Mutations in a minibinder designed against a Clostridium Dabb family protein

The target was a Dabb family protein from Clostridium sp., or possibly one domain of it.

Target sequence: MIRHIVMWKLKDNALSSSKIENAVKLKNLLINLKHDIKEIKSISVNVDSSNIEDNYDIILTADFDSFEDLTTYQNHPKHVEVAKFVSEIRLSRACIDYKI

Starting binder sequence: GNAANLSEEEVSKYGDRILKLVKKIGDPNDPLYRQLVKQLNNPELYPIHKDIAKFRFLERLEEEPIDVNDEKEVEKFLRDLARDFIAGYKDMRV

Predicted complex (target, then binder):
């Protein structure tokens, strides 16, 4: 099983919305991917609640059966639509993929 | 002119030109670039990427207006956007 973890720092304002508004919207979009993408075996998304500016703003943790399934997930049209939204609101991204 | 003067059809054509450049200028030995090219060749995914390219074109044009009648300025502008699109793909994956 593969654990996929992504964290983002978000712009203070983007698409006429605040950082917190965009973080909540991104959380909902990411969680909803499980309804459309069967390769997602588990998913959790959490927004940073510390109010520490240097912290990342939002974290995704998702599990897949294999690296092939992770690739299928990343090529799914619903993923690419969420990725489009991320591209409009993010400052930076960090990612790690590992076997569990 | 500026973004306010361009028709949707003109913006659409610039989007296509950016993605055509993306397929030419990237590193074929980079597996993430190959993944992006594969998505651009997929008719279901191409329109989503085209929307991203159009958004970046309009955003950049607002920041750095160019003379759209000067093809040398346009070519450089689109090539810079294509390079940034490749880098952006790597960072937009969820």
């Amino acid at each position: 099983m593969i654990r996929h973890i992504v964290m983002w720092k978000l712009k203070d304002n983007a698409l006429s919305s605040s950082k917190i508004e965009n973080a909540v919207k991104l959380k909902n979009l990411l969680i909803n991917l499980k309804h459309d993408i069967k390769e997602i075996k588990s998913i959790s998304v959490n927004v940073d609640s510390s109010n520490i500016e240097d912290n990342y703003d939002i974290i995704l943790t998702a599990d897949f059966d294999s690296f092939e399934d992770l690739t299928t997930y990343q090529n799914h049209p619903k993923h690419v639509e969420v990725a489009k939204f991320v591209s409009e609101i993010r400052l930076s991204r960090a990612c790690i993929d590992y076997k569990i | 002119g500026n973004a306010a003067n361009l028709s949707e059809e003109e913006v659409s054509k610039y989007g296509d030109r950016i993605l055509k450049l993306v397929k030419k200028i990237g590193d074929p030995n980079d597996p993430l670039y190959r993944q992006l090219v594969k998505q651009l060749n997929n008719p279901e995914l191409y329109p989503i990427h085209k929307d991203i390219a159009k958004f970046r074109f309009l955003e950049r044009l607002e920041e750095e207006p160019i003379d759209v009648n000067d093809e040398k300025e346009v070519e450089k502008f689109l090539r810079d956007l294509a390079r940034d699109f490749i880098a952006g793909y790597k960072d937009m994956r969820v």

Every structure and binding outcome described here was computed, and none was measured.

Binder mutation F55R was favored by the calculation over the starting design. In helix 3, F55 had rested against target E88. The arginine preserved that contact and added a salt bridge, probably because its long side chain offers both a packing surface and a complementary charge. Nearby, binder D51 exchanged its packing against target K84 for a salt bridge, and binder R56 no longer lay near the similarly charged target K11. This candidate became the running best.

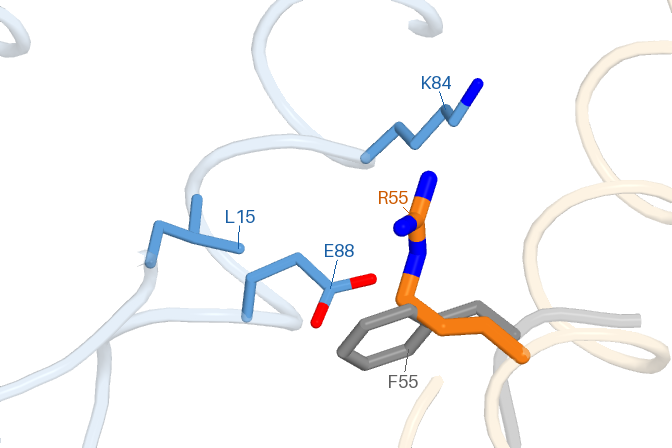
Binder mutation F55R is shown with the old side chain in gray, the new one in orange, and target L15, K84 and E88 in blue. Only one of the repeated predictions is pictured each time, with dashes for its possible hydrogen bonds; only those that persist from model to model count as bonds in the text.

V11L/P47E gave a better predicted binder, and both mutations were carried forward. Neither position 11 in helix 1 nor position 47 in helix 3 touched the target consistently, before or after. The contacts therefore did not explain the gain, and neither mutation could be credited separately.

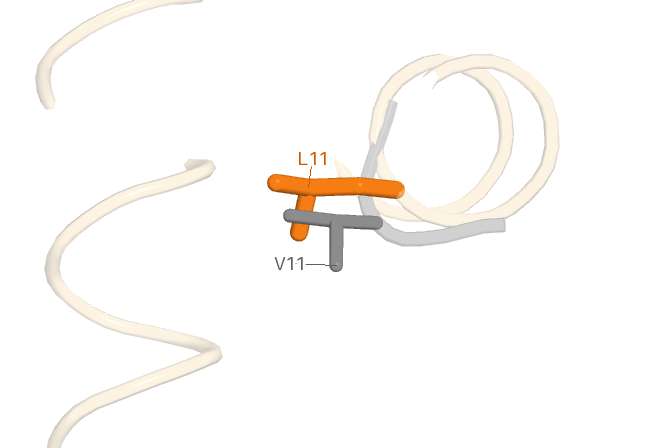
Binder mutation V11L is shown, with no target residue near enough to draw.

I25S was predicted to be neutral and was not retained. Neither the isoleucine nor the smaller, polar serine at this helix 1 position made a lasting contact with the target.

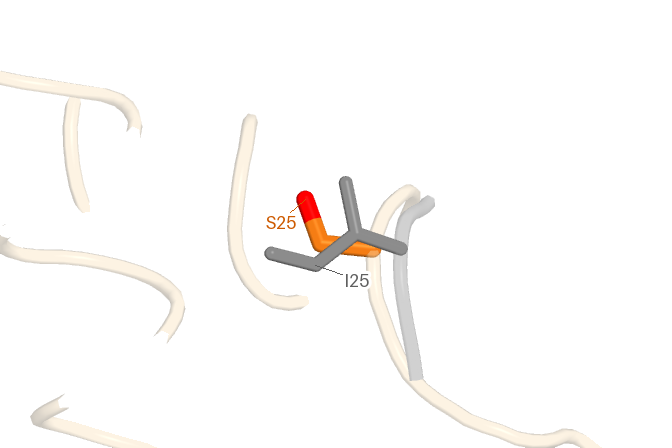
Binder mutation I25S is shown without any target residue in range.

With Q39N/R56K/M92F, the modelled interaction became weaker, and the running best stood. Binder Q39 in helix 2 had hydrogen-bonded to target N75 and the backbone of Q74, whereas the shorter asparagine only grazed N75 and V80. Binder R56 in helix 3 had formed hydrogen bonds to target S87 and a salt bridge with E88, none of which lysine maintained. In helix 4, M92 had lain against target A83 and S87, and phenylalanine instead met V80, A83 and K84. The lost polar contacts were a plausible cause, although the mutations were not tested separately.

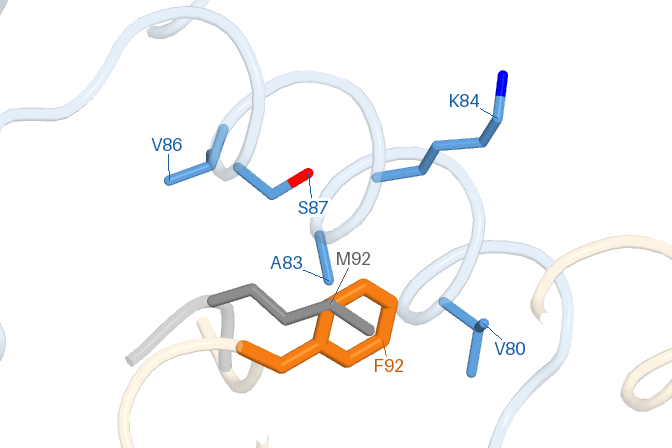
Binder mutation M92F is shown with target V80, A83, K84, V86 and S87.

G88D left the predicted binding essentially unchanged and was not adopted. The helix 4 glycine had only brushed target R90, while aspartate formed a salt bridge and a backbone hydrogen bond with it. Binder R56 meanwhile lost a hydrogen bond to target S87, which may have offset the new pairing.

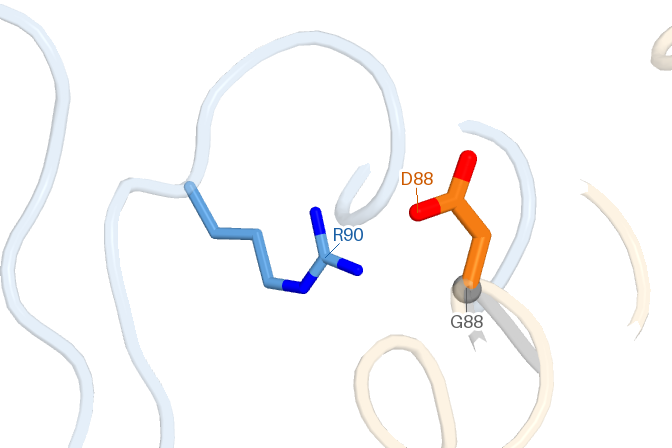
Binder mutation G88D is shown beside target R90.

I48T/R56Q/R93E was strongly disfavored by the calculation and was discarded. The binder could not be placed reliably, so its new contacts were unknown. In the running best, I48 of helix 3 packed against target V80, E81 and K84, R56 engaged target S87 and E88, and binder R93 in the terminal loop made packing and backbone contacts with target R93. Less nonpolar surface at position 48 and the loss of charge at 56 may both have contributed. Glutamate at 93 might seem to suit the target arginine, but it did not rescue this combination.

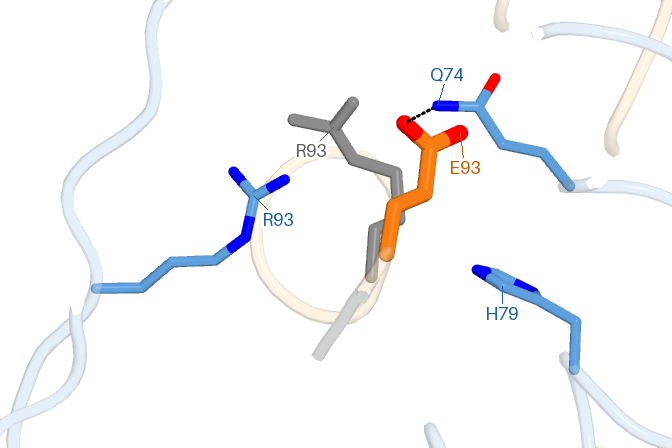
Binder mutation R93E is shown with target Q74, H79 and R93.

R93Q alone produced a poorer predicted binder, so arginine was kept. Glutamine preserved the backbone hydrogen bond to target R93 and removed the close approach of two positive charges, but it also gave up the packing against that residue. That packing was apparently worth more than relief from any repulsion.

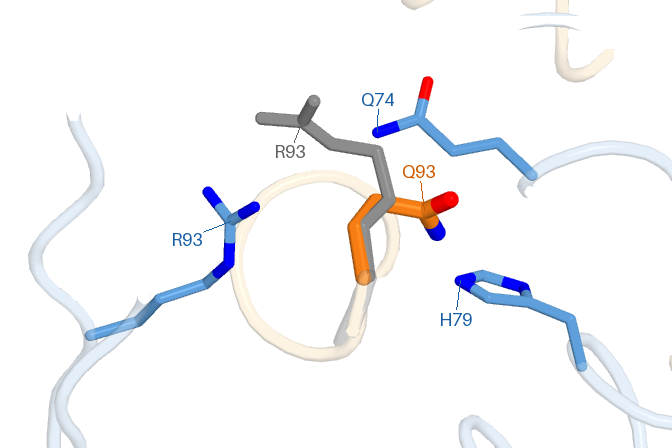
Binder mutation R93Q is shown near target Q74, H79 and R93.

L32D/F85Y/G88D was predicted to be beneficial and became the running best. Position 32 in helix 2 and position 85 in helix 4 had no persistent target contact in either form, while D88 again formed a salt bridge with target R90. Binder K90 gained a backbone hydrogen bond to target R93, and binder D91 packed against the same residue. Binder R56 left target S87 and E88 and lay near the like charge of target R90. Because G88D alone had been neutral, the gain presumably required at least one of the other mutations, perhaps through an adjustment of helix 4.

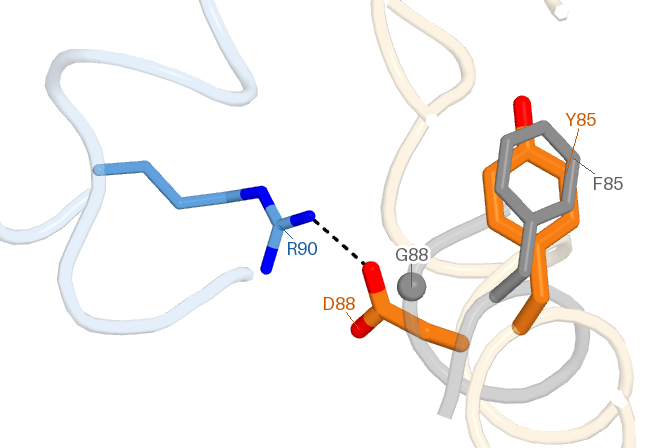
Binder mutations G88D and F85Y are shown with target R90.

The calculation disfavored L45N/I52M, and both helix 3 mutations were dropped. L45 had covered target P77 and V80. Asparagine retained the P77 contact and hydrogen-bonded to the backbone of target N75, but lost V80. Methionine at 52 lay against target K84 as isoleucine had, and binder I48 gained contact with target P77. The new hydrogen bond may have been a poor exchange for nonpolar packing, though a cost from the more flexible methionine could not be excluded.

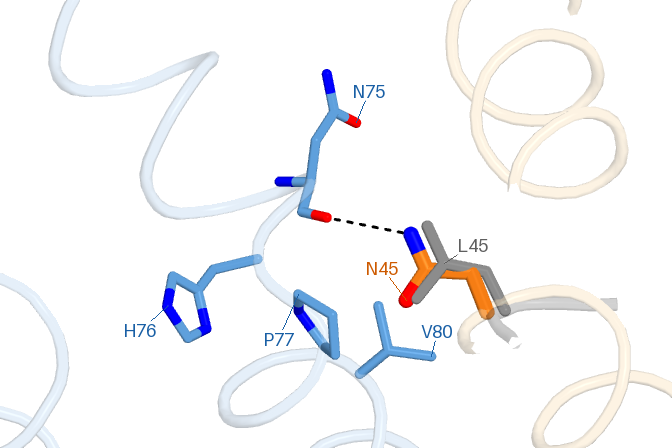
Binder mutation L45N is shown with target N75, H76, P77 and V80.

K76R made no appreciable difference to the modelled interaction and was left out. It conserved the positive charge at a helix 4 position where neither side chain steadily engaged the target.

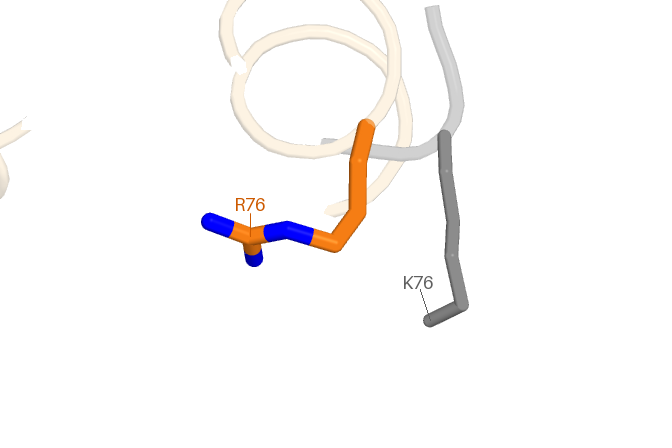
Binder mutation K76R is shown, with the target too distant to draw.

I48M/D51F was predicted to be strongly deleterious and was rejected. No dependable model of the complex emerged. The mutations replaced the branched helix 3 side chain that had fitted against target V80, E81 and K84, together with the aspartate that had packed and paired with K84. Phenylalanine cannot form that salt bridge, and methionine may have fitted less well, but their separate effects were unresolved.

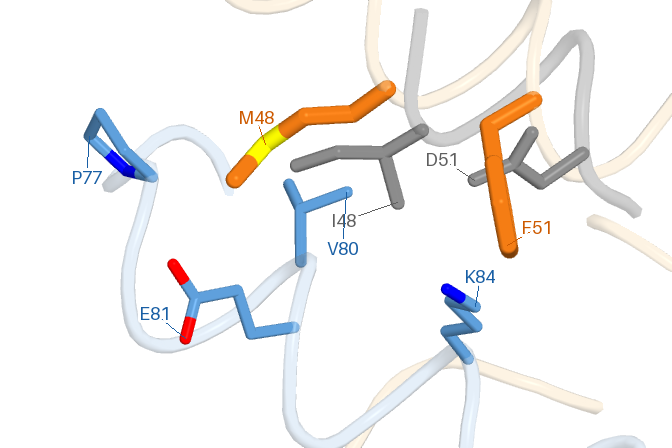
Binder mutations I48M and D51F are shown with target P77, V80, E81 and K84.

K13R was neither favored nor disfavored by the calculation, leaving the running best unchanged. This was another exchange of basic residues, here in helix 1, with no sustained target contact before or after.

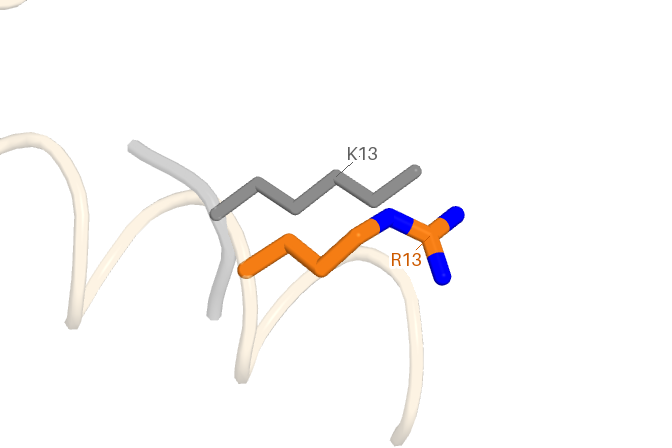
Binder mutation K13R is shown with no target residue nearby.

I52L/D88A yielded a much poorer predicted binder and was not kept. Leucine in helix 3 still packed against target K84, but alanine in helix 4 lost the salt bridge and scarcely reached target R90. Binder R56 regained a hydrogen bond to target S87, and binder M92 gained packing against target A83 and K84. The missing charge pair was a possible cause, although adding it alone had earlier been neutral. The different branching of leucine could also have mattered.

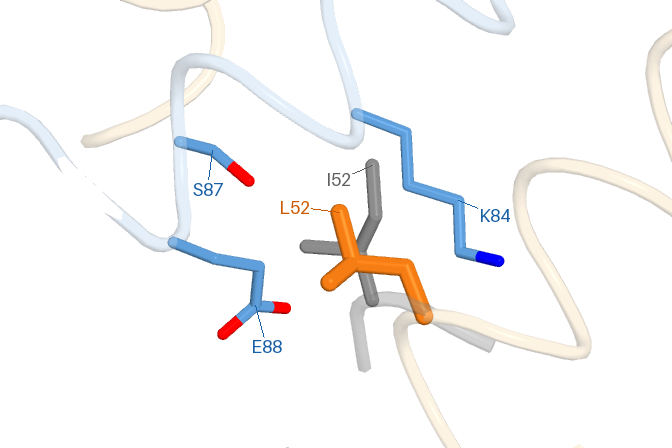
Binder mutation I52L is shown with target K84, S87 and E88.

Q39F/L45E/D88W made the modelled interaction far weaker and was set aside. The binding geometry became uncertain, so only the former contacts could be interpreted. Phenylalanine lacked the polar group with which Q39 had engaged target Q74 and N75, glutamate put a charge where L45 had met the nonpolar target P77 and V80, and tryptophan could not form a salt bridge with target R90. Any of these changes could have contributed.

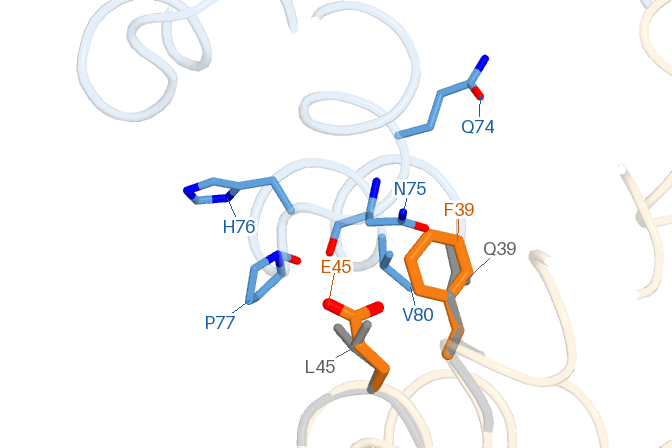
Binder mutations L45E and Q39F are laid onto the earlier design's pose, with target Q74, N75, H76, P77 and V80.

D30N/V37I/K38E strengthened the modelled interaction, and the candidate became the running best. Position 30 in a loop and position 37 in helix 2 made no regular target contact, and residue 38, also in helix 2, only skimmed target N75 as either lysine or glutamate. The contacts offered no explanation for the improvement.

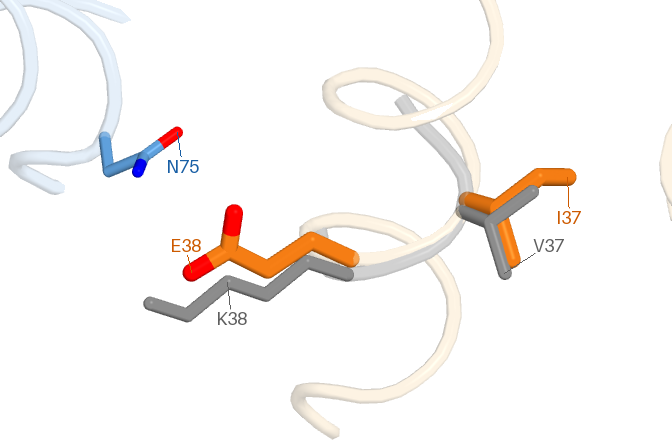
Binder mutations K38E and V37I are shown with target N75.

I48F/E59Y/K90W was a far poorer predicted binder and was not carried forward. In helix 3, phenylalanine at 48 kept target V80 and E81 but exchanged K84 for P77, while tyrosine at 59 removed a negative charge near target E88 without making a stable contact. In helix 4, tryptophan at 90 kept the backbone hydrogen bond to target R93 and added packing against R93 and C95. Binder E38 and M92 gained contacts with target N75 and S87, respectively, but binder D88 lost its salt bridge with target R90. The bulky rings may have disturbed the existing fit more than the added contacts could repay.

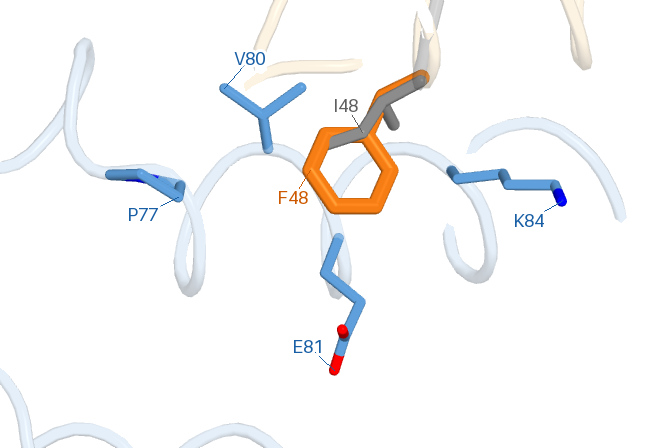
Binder mutation I48F is shown with target P77, V80, E81 and K84.

E44G/D91H/R93T was predicted to be highly deleterious, and the running best was retained. The candidate had no well-defined position on the target. Previously, E44 in helix 3 had rested on target P77, D91 in helix 4 had engaged target R90 and R93, and binder R93 had packed against target Q74 and H79 while making a backbone hydrogen bond to target R93. Shortening residue 93 probably cost packing, as with R93Q, but the helix-weakening glycine and the histidine could have shared responsibility.

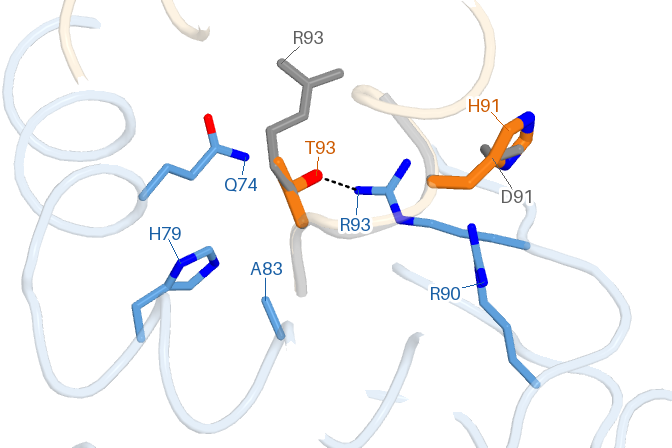
Binder mutations R93T and D91H are shown with target Q74, H79, A83, R90 and R93.

The best design overall carried V11L/D30N/L32D/V37I/K38E/P47E/F55R/F85Y/G88D. It was a far better predicted binder than the starting design, and its interface was modelled with confidence.

Final binder sequence: GNAANLSEEELSKYGDRILKLVKKIGDPNNPDYRQLIEQLNNPELYEIHKDIAKRRFLERLEEEPIDVNDEKEVEKFLRDLARDYIADYKDMRV

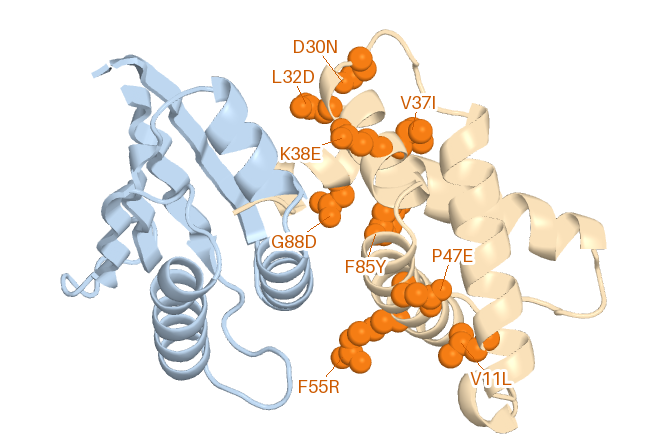
The final complex is shown with the target in pale blue, the binder in pale orange, and side chains that differ from the start as orange spheres.

Taken together, the predictions favored a binder with aliphatic side chains, L45, I48 and I52, along target P77, V80, E81 and K84, surrounded by complementary charges. These were binder R55 against target E88, the only improvement isolated to one mutation, binder D51 against target K84, and binder D88 against target R90, which was neutral when introduced alone. Binder Q39 supplied a polar group long enough to reach target Q74 and N75. At the binder's C terminus, arginine was preferred to glutamine at 93 despite the neighboring positive charge. Binder V94, which was never varied, nestled among target W8, L30, H79, V82 and V86 and made backbone hydrogen bonds to target H4, Y73 and H79.

The predictions disfavored candidates that made binder position 45 polar, replaced I48 or I52, shortened Q39 or R93, or removed the acidic partners of target K84 and R90, although most of this evidence came from combined mutations. Adding aromatic bulk or removing a like-charge pair did not by itself ensure better predicted binding. The favored designs preserved the aliphatic contacts and added charge pairs around them, with further gains from mutations outside the main interface that the contacts did not explain.